Side-chain replacements in a minibinder for bacterial single-stranded DNA-binding protein

The target is a bacterial single-stranded DNA-binding protein.

Target sequence: MAGVNRVILIGNLGQDPEVRYLPNGGAVANLSVGVSEQWKDKSTGERKQKTEWCRVVLFGKPAEVAGEYLRKGSQVYMRTCHRII

Starting binder: SNDPALAIALLIALLSKLKEKPSKEEAIEIVKESKEEIFEIIEKSDLSEEEKKANKKIAKEIMDWLIENADEYLAFIKKNS

Folding the sequences together gives this model.
């Protein structure tokens, strides 16, 4: 979808971004992104849904823009929900 | 129409590639390679011409900032990952 990677997840913000500023003036934005998966339960045949909540932290210009324009419910695209360790 | 939602959504996907901790040079290349693709996605969208213009403007501002500030951005995500 985004052309930056074949594995793209679609998520929605669970609340408005939380924006703060560092002593040096740089902006930091914290986003809570809900990413939903759906599948069919093989034992019952019923559709199942699970939502995973991911914290996304932005810095600088991206953080400022996110705070200005994103709100609860805003759609975003992601590659993964968890940090790579 | 004045909301750059598409640009922001695409840029969050771009930013997730930077969390893989590339070098400065790799990060700049990732942003530069993404620029034409992001602009093309915006241009081919169902947005009005006014909305396309607004989205391209915000996308450009963020990507230009990332290129100019790659060291600082990468240092931040290292400390917060």
């Amino acid at each position: 979808m985004a052309g930056v990677n074949r594995v793209i997840l679609i998520g929605n913000l669970g609340q408005d971004p939380e924006v703060r500023y560092l002593p040096n003036g740089g902006a930091v934005a914290n986003l809570s992104v809900g990413v939903s998966e759906q599948w069919k339960d093989k034992s019952t045949g019923e559709r199942k849904q699970k939502t995973e909540w991911c914290r996304v932290v932005l810095f600088g210009k991206p953080a400022e823009v996110a705070g200005e324009y994103l709100r609860k419910g805003s759609q975003v695209y992601m590659r993964t929900c968890h940090r790579i360790i | 129409s004045n909301d750059p939602a598409l640009a922001i959504a695409l840029l969050i996907a771009l930013l997730s590639k930077l969390k893989e901790k590339p070098s400065k040079e790799e990060a700049i290349e990732i942003v530069k390679e993404s620029k034409e693709e992001i602009f093309e996605i915006i241009e081919k969208s169902d947005l009005s011409e006014e909305e396309k213009k607004a989205n391209k403007k915000i996308a450009k501002e963020i990507m230009d900032w990332l290129i100019e500030n790659a060291d600082e951005y990468l240092a931040f995500i290292k400390k917060n990952s």

All structures and outcomes here are computed rather than measured, and real binding may differ.

Problem: Does the binder variant with E61M and F76S outperform the reference, here the starting design?

Solution: No, it is predicted to underperform badly. In the binder's third helix, F76 lies against target V28, V57 and F59, while E61 only grazes target K61. The variant cannot be placed reliably. Losing the aromatic ring is a plausible cause, but the two replacements are not separated.

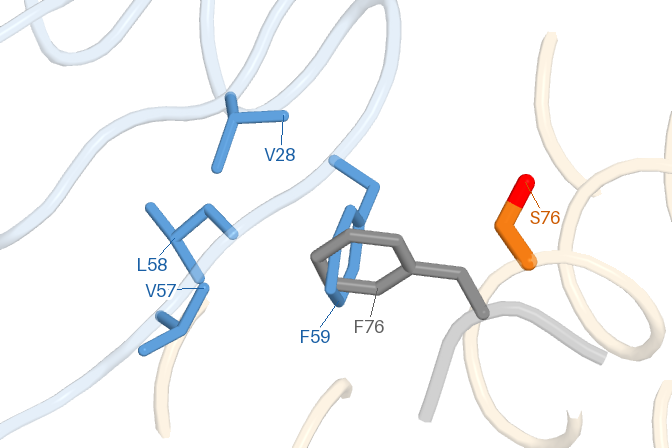
Binder F76S near target V28, V57 and F59, with the old side chain gray, the new one orange and target residues blue. Throughout, dashed lines are the polar contacts of just the one model drawn; some don't hold up in repeat predictions, and the text doesn't count them.

Problem: Comment on whether P4F favours or disfavours binding.

Solution: It strongly disfavours predicted binding. Binder P4, in the loop before the first helix, rests against target Y69. With phenylalanine no dependable complex emerges, perhaps because the loop needs proline's compact, rigid ring.

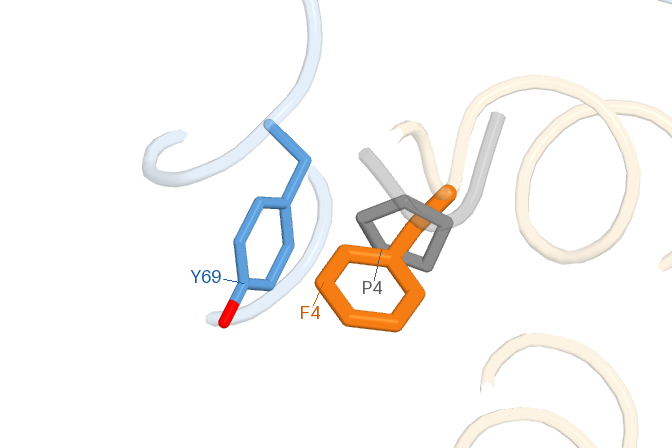
Binder P4F beside target Y69.

Problem: Assess whether I8G with E72N damages binding.

Solution: It does; modelled binding suffers greatly. Binder I8, in the first helix, meets target V65, Y69 and L70, and binder E72, in the third, meets target F59. The variant has no convincing placement. Glycine removes a hydrophobic side chain and tends to destabilise helices, though E72N may share the blame.

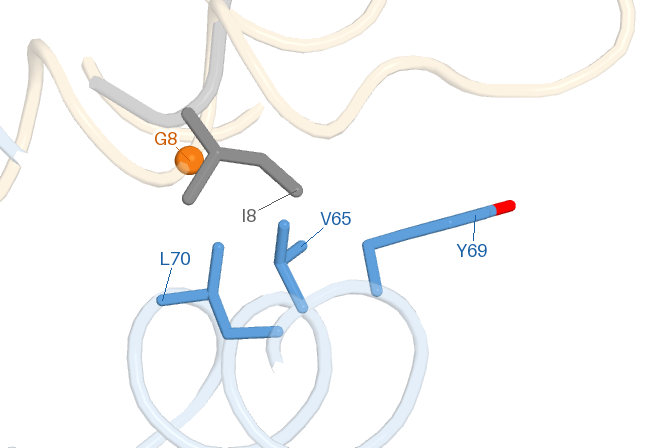
Binder I8G beside target V65, Y69 and L70.

Problem: Rate A9V: helps, hurts, or neutral?

Solution: It hurts predicted binding. Binder A9, in the first helix, touches target V76 and Y77 and forms a backbone hydrogen bond with the latter. Valine keeps only the V76 contact, and target Y77 also loses its contact with binder L10 and its backbone bond to binder A13. The branched side chain probably holds the helix off this target strand.

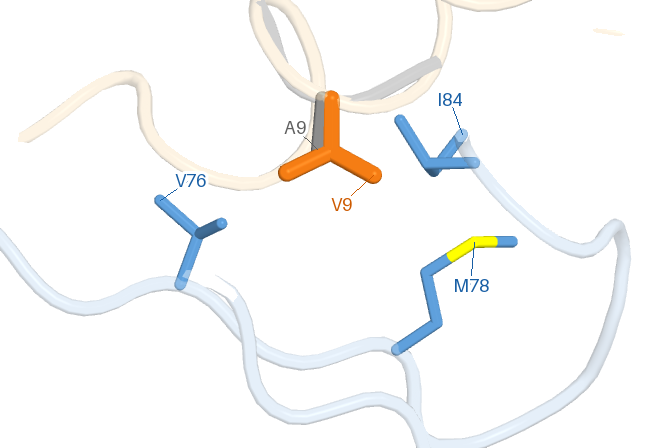
Binder A9V near target V76, M78 and I84, with the old binder overlaid on the new pose.

Problem: Is A9V combined with E37I likely to harm binding?

Solution: Yes, it is predicted to be very harmful, leaving no trustworthy arrangement of the complex. Since A9V alone costs less, E37I appears to add damage. Binder E37, in the second helix, merely brushes target A2, so its contacts do not explain why.

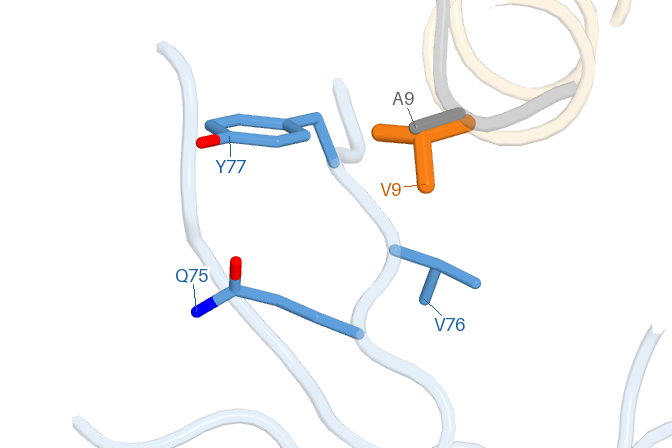
Binder A9V beside target Q75, V76 and Y77.

Problem: Is it correct to say that the F76D variant outperforms the reference?

Solution: Incorrect; it is predicted to underperform. Aspartate still reaches target F59 but gives up target V28 and V57. Binder W65 and E72 also lose F59, although binder N80 gains it. A short, charged side chain seems poorly suited to this hydrophobic patch.

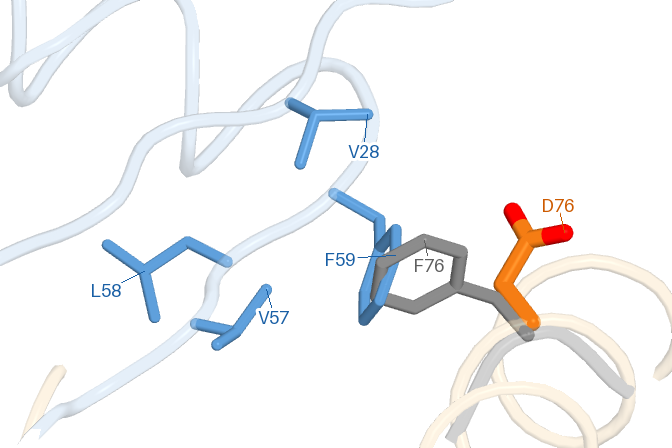
Binder F76D near target V28, V57 and F59.

Problem: Does A9M favour or disfavour binding?

Solution: It disfavours binding in the prediction. Methionine touches target Q75 as well as V76 and Y77, but the backbone hydrogen bonds from binder positions 9 and 13 to target Y77 disappear. As with valine, extra bulk seems to prevent a close approach.

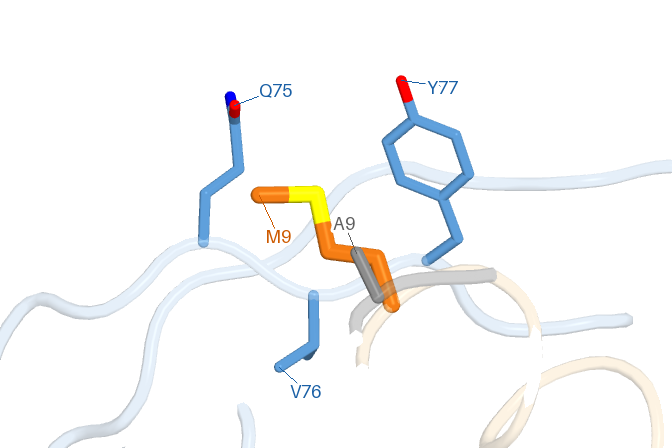
Binder A9M beside target Q75, V76 and Y77.

Problem: Assess whether I62V damages binding.

Solution: It doesn't; predicted binding improves, and this variant replaces the starting design as the reference. In the third helix, valine keeps isoleucine's contacts with target P62 and V65. Binder E61 gains a salt bridge to target K61, and binder L66 reaches target P62. The smaller side chain may let the helix settle closer.

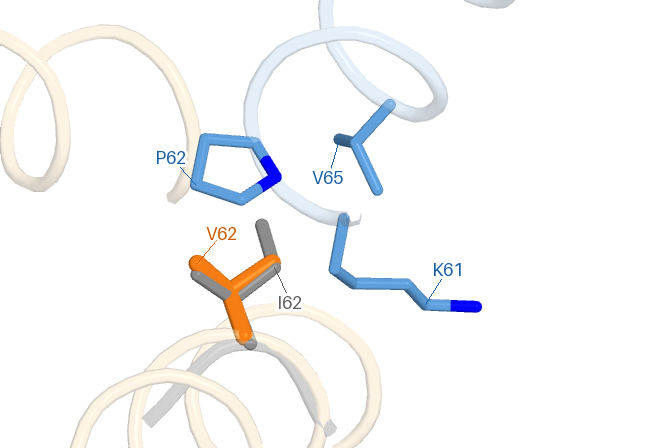
Binder I62V beside target K61, P62 and V65.

Problem: Rate I8V with S16T: helps, hurts, or neutral?

Solution: The pair helps predicted binding and joins I62V in the reference. In the first helix, binder V8 keeps target Y69 and L70 but releases V65. Binder T16 retains serine's hydrogen bond to the backbone of target R79 and adds contacts with target V56 and M78, plausibly through its extra methyl group. Binder L15 also gains target L58. Neither replacement can be credited alone.

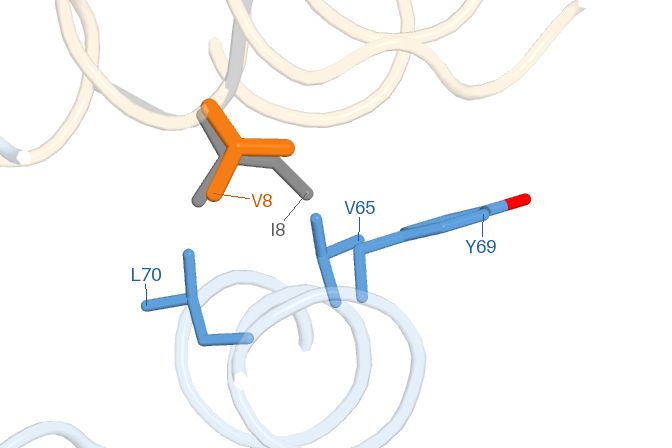
Binder I8V beside target V65, Y69 and L70.

Problem: Is A13K with K19Q likely to be harmful to binding?

Solution: No, the prediction is about neutral, and the reference stands. In the first helix, binder K13 preserves alanine's contact and backbone bond with target Y77 and also reaches target I8, M78 and R79. Binder K19 only skims target V57, whereas glutamine hydrogen-bonds to that residue's backbone and touches target V56. Binder A9 loses target V76, which may offset these gains.

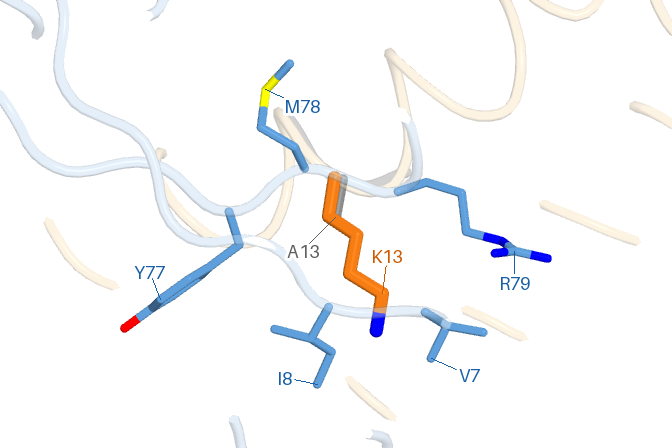
Binder A13K near target I8, Y77, M78 and R79.

Problem: Is it correct to say that Y73L outperforms the reference?

Solution: Incorrect; it is expected to underperform. Leucine, like tyrosine, contacts target F59 from the third helix, but the salt bridge between binder E61 and target K61 is lost. The larger aromatic side chain may help position this helix.

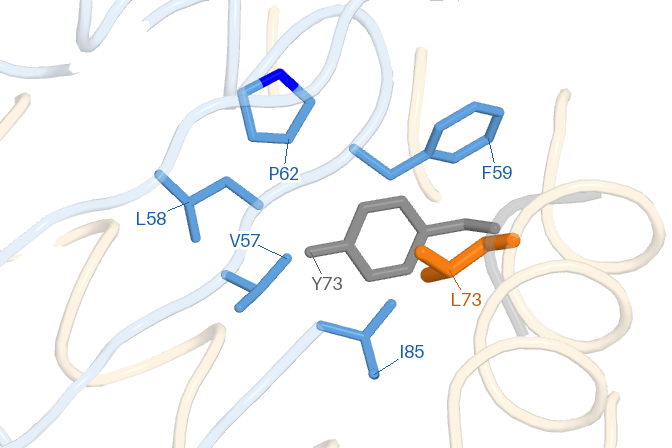
Binder Y73L near target V57, L58, F59 and P62.

Problem: Comment on whether K17M favours or disfavours binding.

Solution: It is predicted to do neither and is not kept. Binder K17, in the first helix, sets a positive charge against target R79, and methionine keeps the contact without the like charge. Binder K19 gains a hydrogen bond to the backbone of target R55, and binder E37 a salt bridge to target R6, but binder T16 loses target V56. These changes may cancel out.

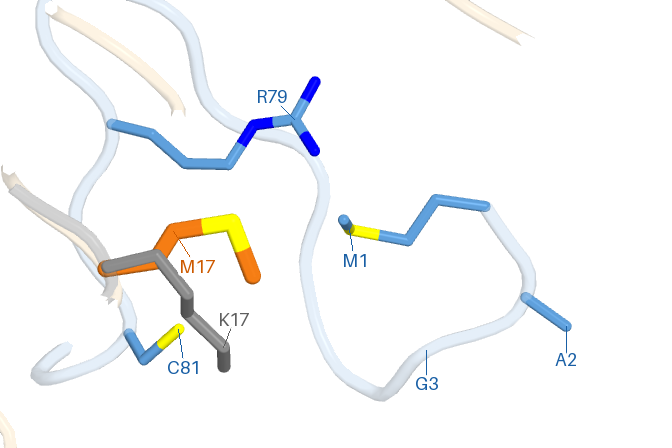
Binder K17M near target A2, G3 and R79.

Problem: Assess whether I41R damages binding.

Solution: It does; computed binding suffers severely. Neither residue at this second-helix position contacts the target consistently. Yet the binder shifts, and target Y77 loses its backbone bond to binder A9 and its packing against binder L10 and A13. Isoleucine may support the binder's own core, where a charge would be disruptive.

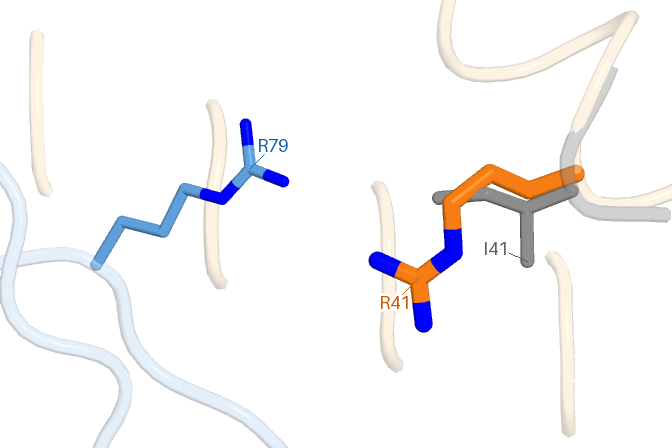
Binder I41R with target R79.

Problem: Rate I12Y with E33K: helps, hurts, or neutral?

Solution: The pair hurts predicted binding greatly. Binder I12, in the first helix, nestles against target L70 and V76, while binder E33, in the second, has no lasting target contact. How the variant would sit is unresolved. Tyrosine may be too large for the site, but the charge reversal could also contribute.

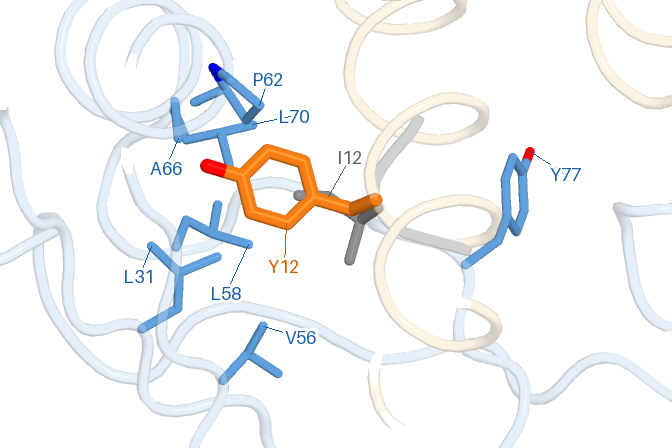
Binder I12Y near target L31, V56, L58 and L70, with the variant overlaid on the reference pose.

Problem: Is L15N likely to be harmful to binding?

Solution: Yes, it is predicted to be harmful. Binder L15, in the first helix, spans target L58 and P62, and asparagine keeps only L58. Binder T16 trades target V56 and M78 for R79, which also forms a salt bridge with binder E37. The new interactions apparently cannot replace the hydrophobic ones.

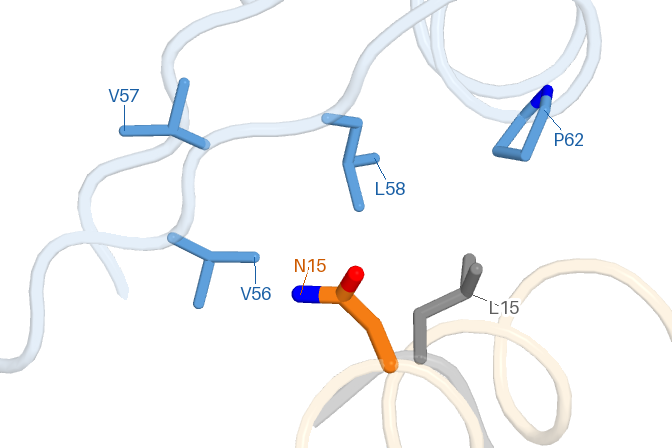
Binder L15N near target V56, L58 and P62.

Problem: Does the variant with L10W and A13V outperform the reference?

Solution: No, it underperforms in the prediction. In the first helix, binder W10 keeps leucine's contact with target Y77 and adds target I8. Binder V13 loses alanine's contact and backbone bond with target Y77 and scarcely reaches target R79. The binder shifts: its I58 gains target V65, but its A9 loses target V76 and its T16 loses target V56 and M78. Crowding by either replacement could be responsible.

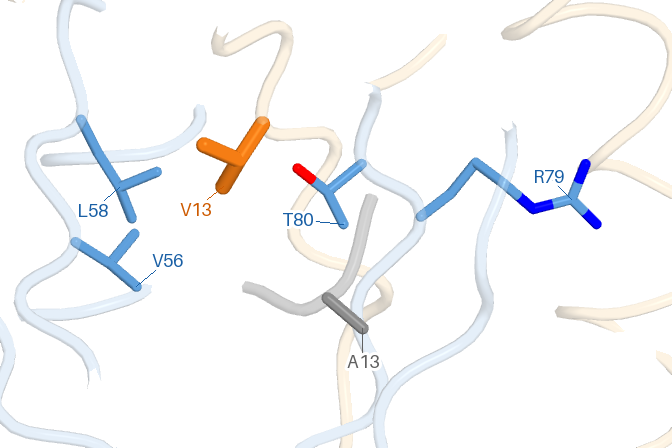
Binder A13V near target V56, L58, R79 and T80, with the old binder overlaid on the new pose.

The best design overall carries I8V, S16T and I62V. It is predicted to bind far better than the start, with a confidently modelled interface.

Final binder: SNDPALAVALLIALLTKLKEKPSKEEAIEIVKESKEEIFEIIEKSDLSEEEKKANKKIAKEVMDWLIENADEYLAFIKKNS

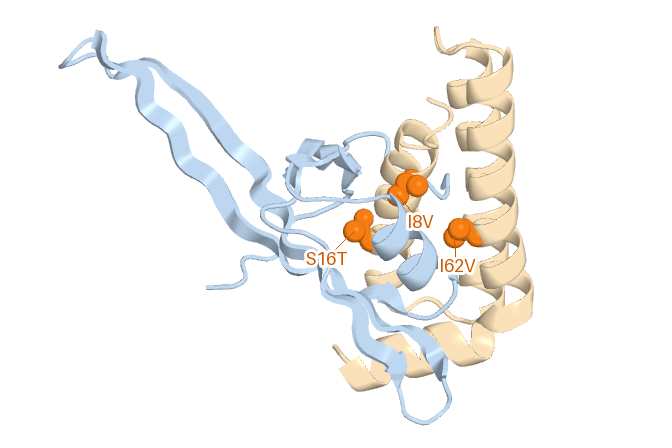
The final complex, with the target pale blue, the binder pale orange and the side chains changed by I8V, S16T and I62V as orange spheres.

Against this target, the predictions favour a largely hydrophobic face built from the binder's first and third helices. Binder positions 9 and 13 should keep their backbone bonds to target Y77. Alanine does best of the residues tried at 9, while 13 also accepts lysine, at least alongside K19Q. Binder V8, I12 and L15 supply aliphatic contacts, and T16 combines packing with a hydrogen bond. In the third helix, valine suits binder position 62, binder E61 pairs with target K61, and the aromatic binder residues W65, Y73 and F76 gather around target F59.

The predictions also favour keeping binder P4 and I41, and avoiding bulk at position 9, small polar residues at 15 and 76, and leucine at 73. Extra contacts alone do not ensure better predicted binding, and the gains here come with changes of just one carbon per side chain.